The starting design was a 115-residue nanobody that sat against the strands and a neighbouring loop of a DUF4402 domain-containing protein from Oxalobacteraceae. All structures and outcomes described here were computed, and none was measured in an experiment.

Target sequence: MIKALLTLALGASTAAAAAAPSPLQHIRIDAGGVDVELIDVPPDTPPELSYRAQGTCQPEVEITTVGEVLQARHLKSCHGKGDHEGTVFTLRLSAQSSFSLELGAGGVRISGGMAQYKRIDLAVKVGGIHNHRRDLALERRRPFLVGAAASLQRDTGEQAMQVALTYGGISLY

Starting nanobody: QLQLVESGGGLVQAGGSMRLSCAASRNIVVDDMGWHRQAPGKQRELVAKIFASETEYADSVKGRFTISRDNTKNTVYLQMNSLKVEDTAVYYCAALDAFDDKLYWGQGTQVTVSS

Predicted complex (target, then binder):
Amino acid sequence: MIKALLTLALGASTAAAAAAPSPLQHIRIDAGGVDVELIDVPPDTPPELSYRAQGTCQPEVEITTVGEVLQARHLKSCHGKGDHEGTVFTLRLSAQSSFSLELGAGGVRISGGMAQYKRIDLAVKVGGIHNHRRDLALERRRPFLVGAAASLQRDTGEQAMQVALTYGGISLY
Amino acid sequence: QLQLVESGGGLVQAGGSMRLSCAASRNIVVDDMGWHRQAPGKQRELVAKIFASETEYADSVKGRFTISRDNTKNTVYLQMNSLKVEDTAVYYCAALDAFDDKLYWGQGTQVTVSS
């Protein structure tokens, strides 16, 4: 008797086990360059945010979680200290997780696996969006005076990405 | 279609405080969100707007009103402090959808400031 019909327990890594959308990861960074790396890890892997100085001036950045938002805020900025001085953030996220990123001034570069993203929304109030990927058909708009917006909506994937930038550029690689 | 529902209005004494909320039917991270108001017999006017970390305020409310958003709840807030009788109006949440370039409005919530 018996049987265990529960042998139908799909492996923990099956697509059916990840069918529900992951909770949206919320990241807010006040300024700097942001390299977003979408990596092949489980969707419940915590986001990792780190930074380094670009150049010789050493910034001081406070990284905290306030409510459900992972925040980075400069306590000491290297803005205006010379060419190529500043802060470069690395944001590592599961390619199977949804996220939103808000950045004031700087640039966002996003790389890695994007096959799981059913929805991608990008907006820059002053600046541009550059899509270097052949696997994404972004529909582009100019909703702001000197800005840009781009989006994708498709039938495959379960995850969403939203990136809002006030000043600078968003690039997908 | 984007839907916006305001709440939090009502009657308040002059000098008091009130917070309005606007719940959106979808994620609003990339949209330009704002509050407008219309007093009886007057034109609708911008009160405050927010995109990412950038905010803008009408001169008549600077220092007294604060717009904010909680993207985890798809909600925009207007914290109104030091209220005056002339702040009496219907307050409307508005969103400029980044992709269709259309302005969407809520149904409005009444704020009445008594002296």

Residues were numbered sequentially along each chain, without an antibody numbering scheme. In the binder's CDR1, N27 hydrogen-bonded to target Q162, V29 lay against S100 and Q162, V30 covered D121 through A123, and D32 formed a salt bridge with K125. In CDR2, F51 rested on target A123, K125, A164 and T166, A52 touched A164, and E54 also paired with K125. From CDR3, F99 met target D121, R141 and S151. Framework N71 hydrogen-bonded to target E102, while T72 leaned on H26. This design was the initial incumbent, the running best on which each mutant was built and against which it was judged.

The V30Y mutant underperformed the incumbent in silico by a wide margin. Valine had fitted against target D121, L122 and A123, but with tyrosine the binder could not be placed reliably. A large aromatic ring probably needed more room than this strand surface allowed.

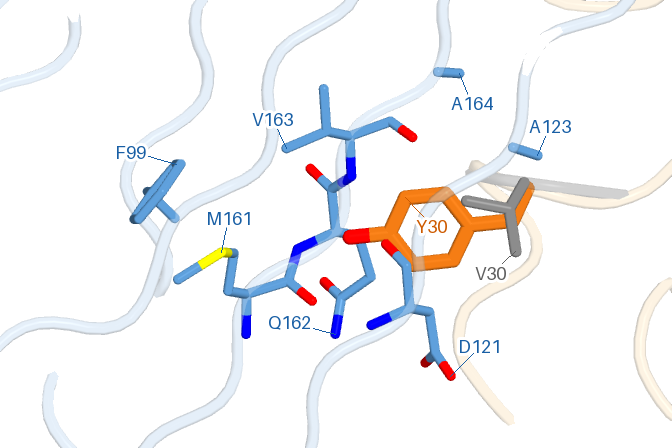
V30Y is overlaid on the earlier pose near target D121, A123 and Q162, with the old side chain gray, the new one orange and target residues blue. The close-ups each come from a single predicted structure, whose polar contacts are dashed; the description keeps to bonds found in a majority of the models.

N27S was predicted to leave binding about the same and was not kept. Serine preserved the hydrogen bond to target Q162, though it lost asparagine's packing there. A short polar side chain apparently served about as well.

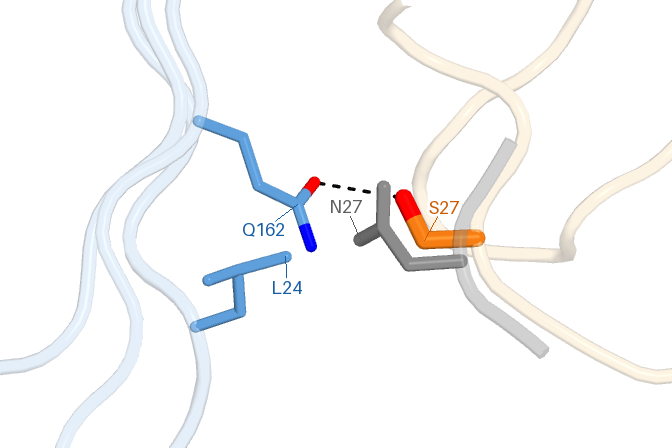
N27S is shown beside target L24 and Q162.

With A52R, binding was predicted to be impaired. Alanine had touched only target A164, whereas arginine also reached L103, formed a salt bridge with E102 and hydrogen-bonded to T166. Elsewhere, however, binder D32 lost its bridge to K125, binder F51 left A164, and binder R26 approached the similarly positive target R119. Making room for arginine may have cost more than its new contacts returned.

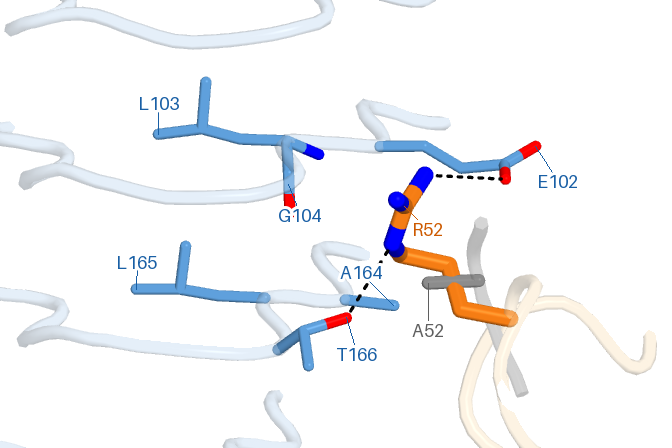
A52R appears among target E102, L103, A164 and T166.

The replacement F51R was predicted to impair binding severely. The phenyl ring had spanned target A123, K125, A164 and T166, and the mutant had no dependable docking arrangement. Removing a flat nonpolar surface was a likely cause, perhaps aggravated by placing a positive charge beside K125.

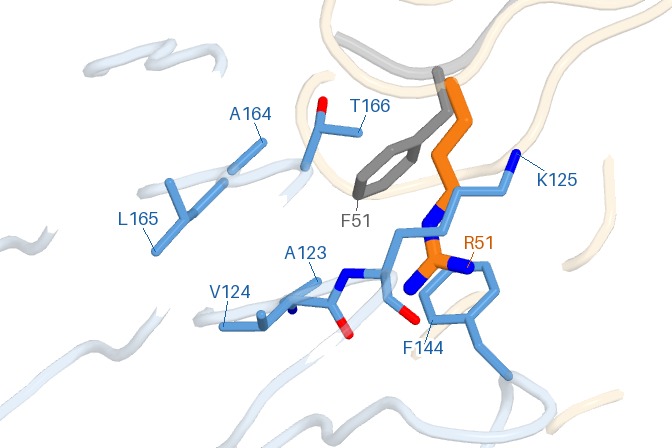
F51R is laid onto the earlier pose with target A123, K125, A164 and T166.

D101G performed on a par with the incumbent in silico and was not carried forward. Neither aspartate nor glycine made a lasting target contact from this CDR3 position, consistent with the neutral result.

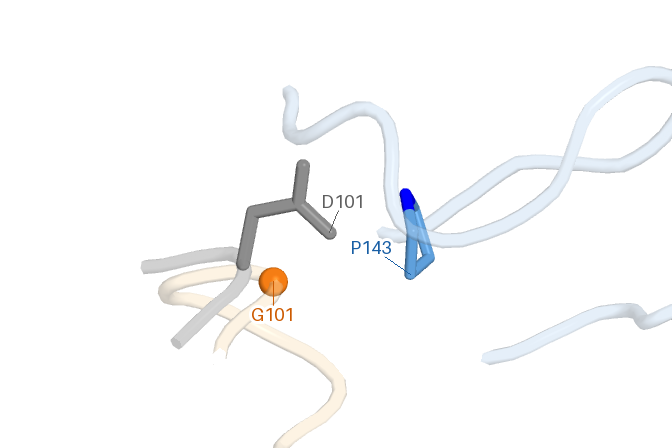
D101G is drawn with target P143.

V29W greatly underperformed in silico. Valine had nestled against target S100 and Q162, while the tryptophan mutant yielded no trustworthy pose. The indole was plausibly too bulky for a position so close to the target's strands.

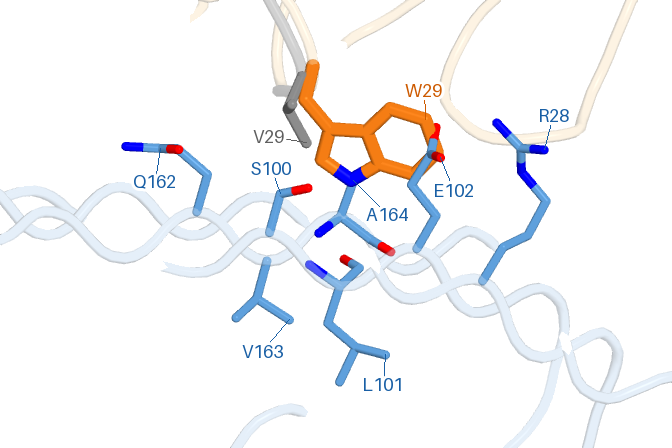
V29W is superimposed on the earlier pose near target S100, E102 and Q162.

For F51N, the prediction was a large impairment of binding. No convincing complex emerged once the ring over target A123 and A164 was gone. Because asparagine is polar but neutral, charge repulsion alone could not account for the losses at this position, and missing nonpolar packing seemed the common factor.

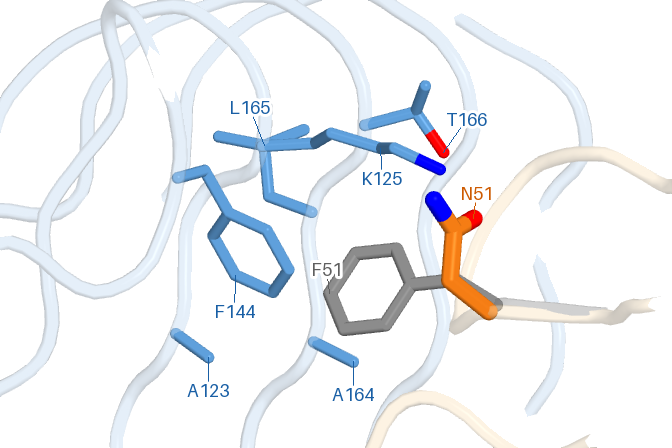
F51N is placed on the earlier pose among target A123, K125, F144 and A164.

The V29I mutant underperformed in silico. Isoleucine adds just one methylene group to the valine that had contacted target S100 and Q162, yet the binder's placement became uncertain. Together with the tryptophan result, this suggested little spare room, although no specific clash could be identified.

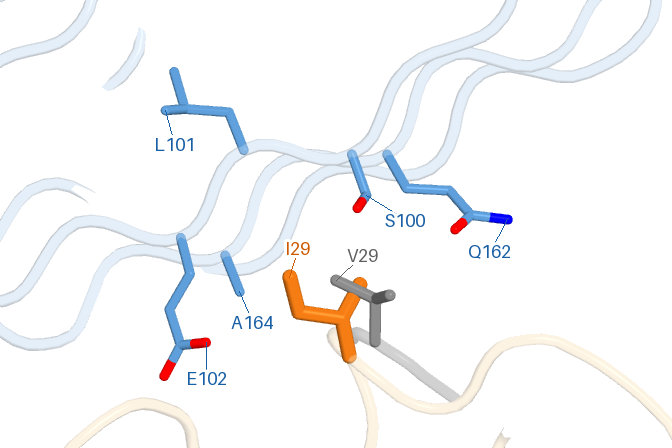
V29I is shown with target S100, E102 and Q162.

Made together, F51V and A52H were predicted to impair binding sharply. Both original residues had touched target A164, and the mutant could not be docked with confidence. A smaller side chain at 51, a larger one at 52, or both could have spoiled the fit.

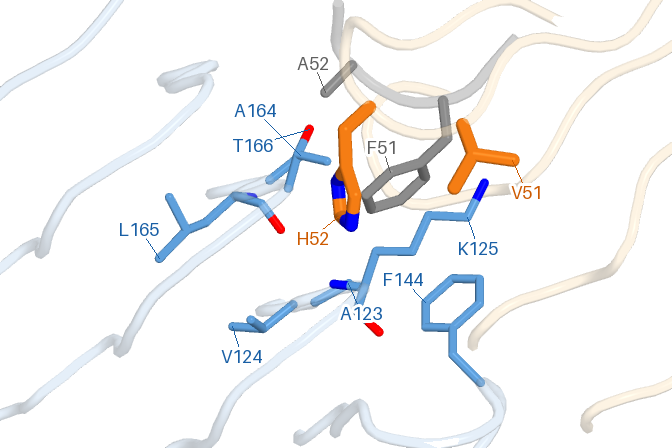
F51V and A52H are overlaid on the earlier pose beside target A123, K125, A164 and T166.

D32E was predicted to improve binding, and this mutant became the incumbent. Aspartate and glutamate both formed a salt bridge with target K125, so the contacts did not by themselves explain the gain. Glutamate's extra methylene may have let its carboxylate reach the lysine with less strain.

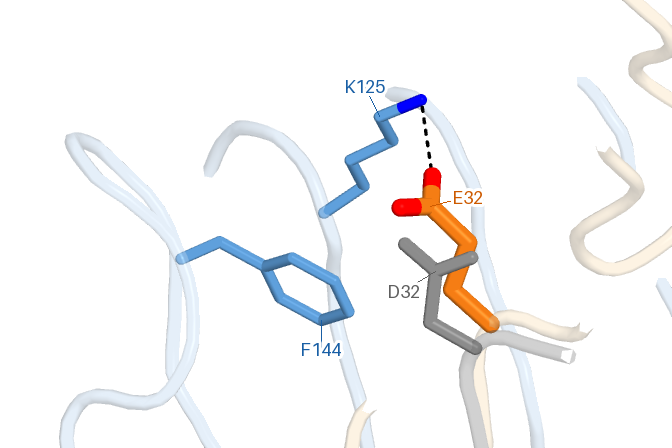
D32E appears next to target K125 and F144.

On the D32E background, F51L underperformed heavily in silico. The incumbent's ring had contacted target A123, K125, F144 and A164 through T166, whereas leucine gave no reliable bound arrangement. Since leucine is also hydrophobic, the site appeared to depend on phenylalanine's breadth or aromatic shape as well.

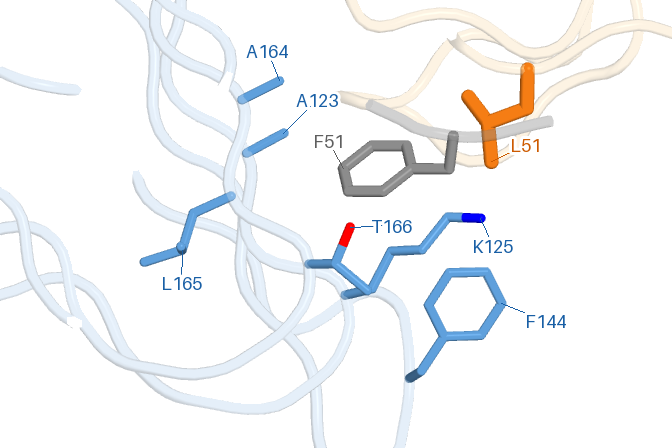
F51L is drawn among target A123, K125, F144 and A164.

A98V outperformed the incumbent in silico and was carried forward alongside D32E. Alanine had touched target P143, and valine extended that contact to F144. Its two additional methyl groups probably covered more of the nonpolar patch formed by the proline and phenylalanine rings of this loop.

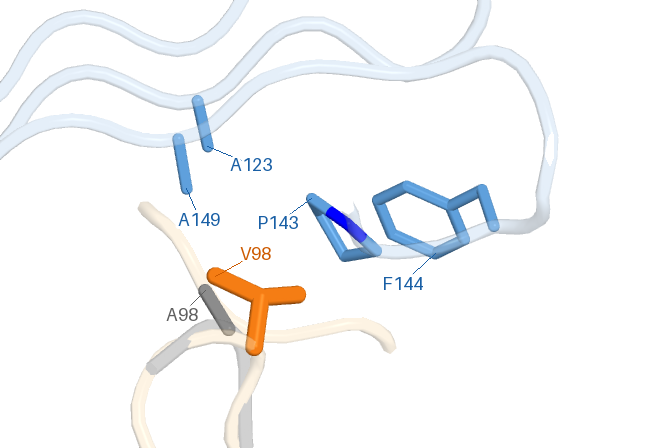
A98V is shown with target A123, P143, F144 and A149.

The combination of V30S and F99A was predicted to impair binding. Valine had packed against target D121, A123 and Q162, which serine merely grazed. Alanine at 99 kept the backbone hydrogen bond to target R141 but gave up the ring's contacts with D121 and A149 through S151. Binder A52 also lost target A164, the bridge from binder E54 to K125 broke, and binder R26 drew near target R119. Fresh packing by binder V98 and D101 evidently did not compensate, but the decline could not be assigned to either replacement alone.

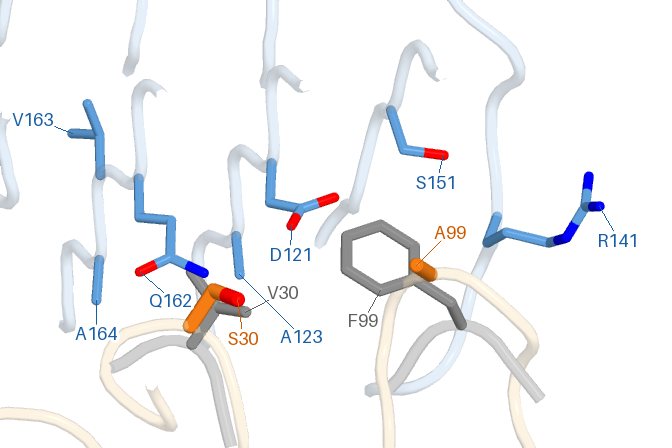
V30S and F99A appear with target D121, A123, R141, S151 and Q162.

F51L, now made in the incumbent carrying D32E and A98V, again fell far short in silico. Phenylalanine had packed against target A123, K125, F144, A164 and T166, with a backbone hydrogen bond to T166, and leucine once more left the pose unresolved. The added CDR3 packing apparently could not make the ring dispensable.

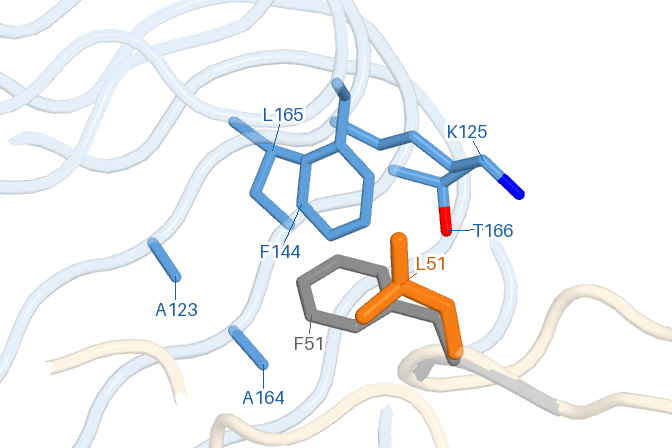
F51L is superimposed on the earlier pose near target K125, F144, A164 and T166.

A mutant pairing E32M with A52Y underperformed drastically in silico. Glutamate had bridged to target K125 and touched F144, while the uncharged methionine held no stable contact. Tyrosine exchanged alanine's contact with target A164 for R28 and E102 through G104, plus a hydrogen bond to the backbone of target I29. Binder R26 again approached target R119. The lost bridge and a bulky residue at 52 echoed A52R, though their separate costs remained unknown.

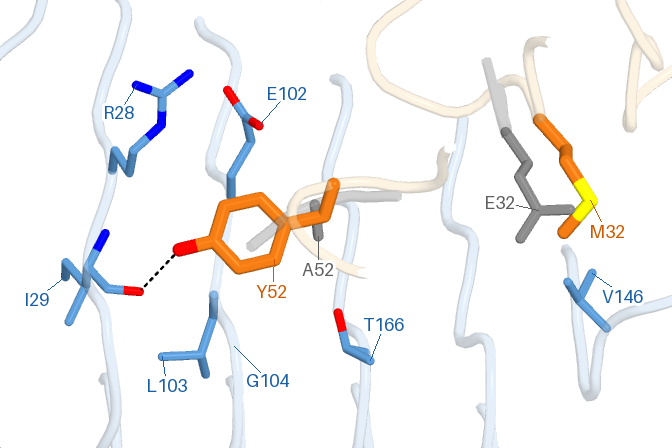
E32M and A52Y are shown with target R28, I29, E102, L103 and G104.

E54S together with F99A was predicted to improve binding, and both replacements were kept. Glutamate had bridged to target K125, touched T166 and hydrogen-bonded to Y167, whereas serine only brushed K125 and T166. Alanine at 99 again shed the ring's packing while retaining the backbone bond to target R141. Meanwhile, binder S53 gained hydrogen bonds to target T166, and binder V30 traded A123 for V163. The smaller side chains may have let the loops settle more favorably, but neither replacement was tested alone. Because F99A had also appeared in a losing pair, the result cast suspicion on V30S in that earlier mutant without proving it responsible.

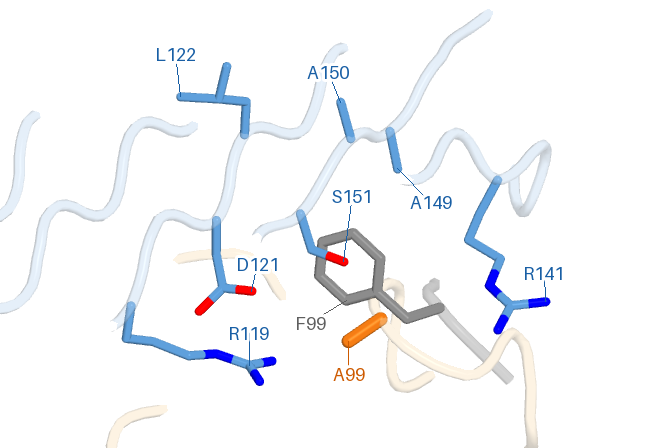
F99A is drawn beside target D121, R141, A149 and S151.

The best design overall thus carried D32E, E54S, A98V and F99A. It far outperformed the starting nanobody in silico, and its interface was predicted with confidence.

Final nanobody: QLQLVESGGGLVQAGGSMRLSCAASRNIVVDEMGWHRQAPGKQRELVAKIFASSTEYADSVKGRFTISRDNTKNTVYLQMNSLKVEDTAVYYCAALDVADDKLYWGQGTQVTVSS

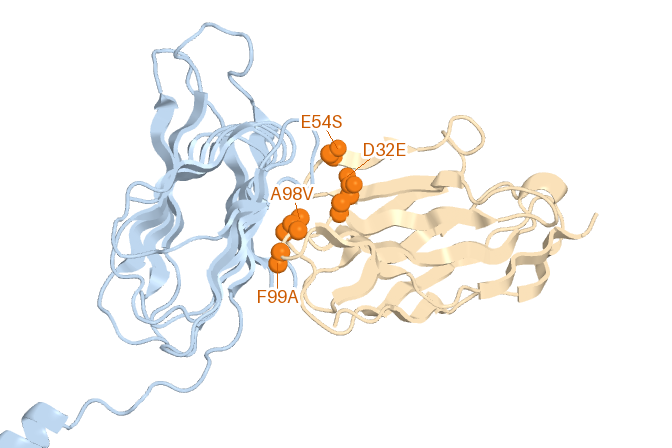
The whole final complex is shown with the target pale blue, the binder pale orange and the side chains that differ from the start as orange spheres.

For this target, the predictions favored a binder with phenylalanine at 51, lying across target A123, K125, F144 and A164. They favored an acid at 32 to pair with target K125, with glutamate preferred to aspartate, and valine over alanine at 98 to cover target P143 and F144. Against the strands, compact nonpolar side chains did best: valine at binder 29 and 30, and alanine at 52. Hydrogen bonds completed the interface, from asparagine or serine at 27 to target Q162, from binder S53 to T166, and from binder N71 to E102. Position 99 reached target R141 through a backbone bond and could be as small as alanine, at least alongside serine at 54.

The predictions disfavored every replacement tried at 51, added bulk at 29, 30 or 52, and mutants that lost the bridge from 32 to target K125 or brought binder R26 near target R119. Extra contacts at one position were a poor guide to predicted binding, and larger side chains helped only at 32 and 98, where the growth was modest and preserved an existing interaction.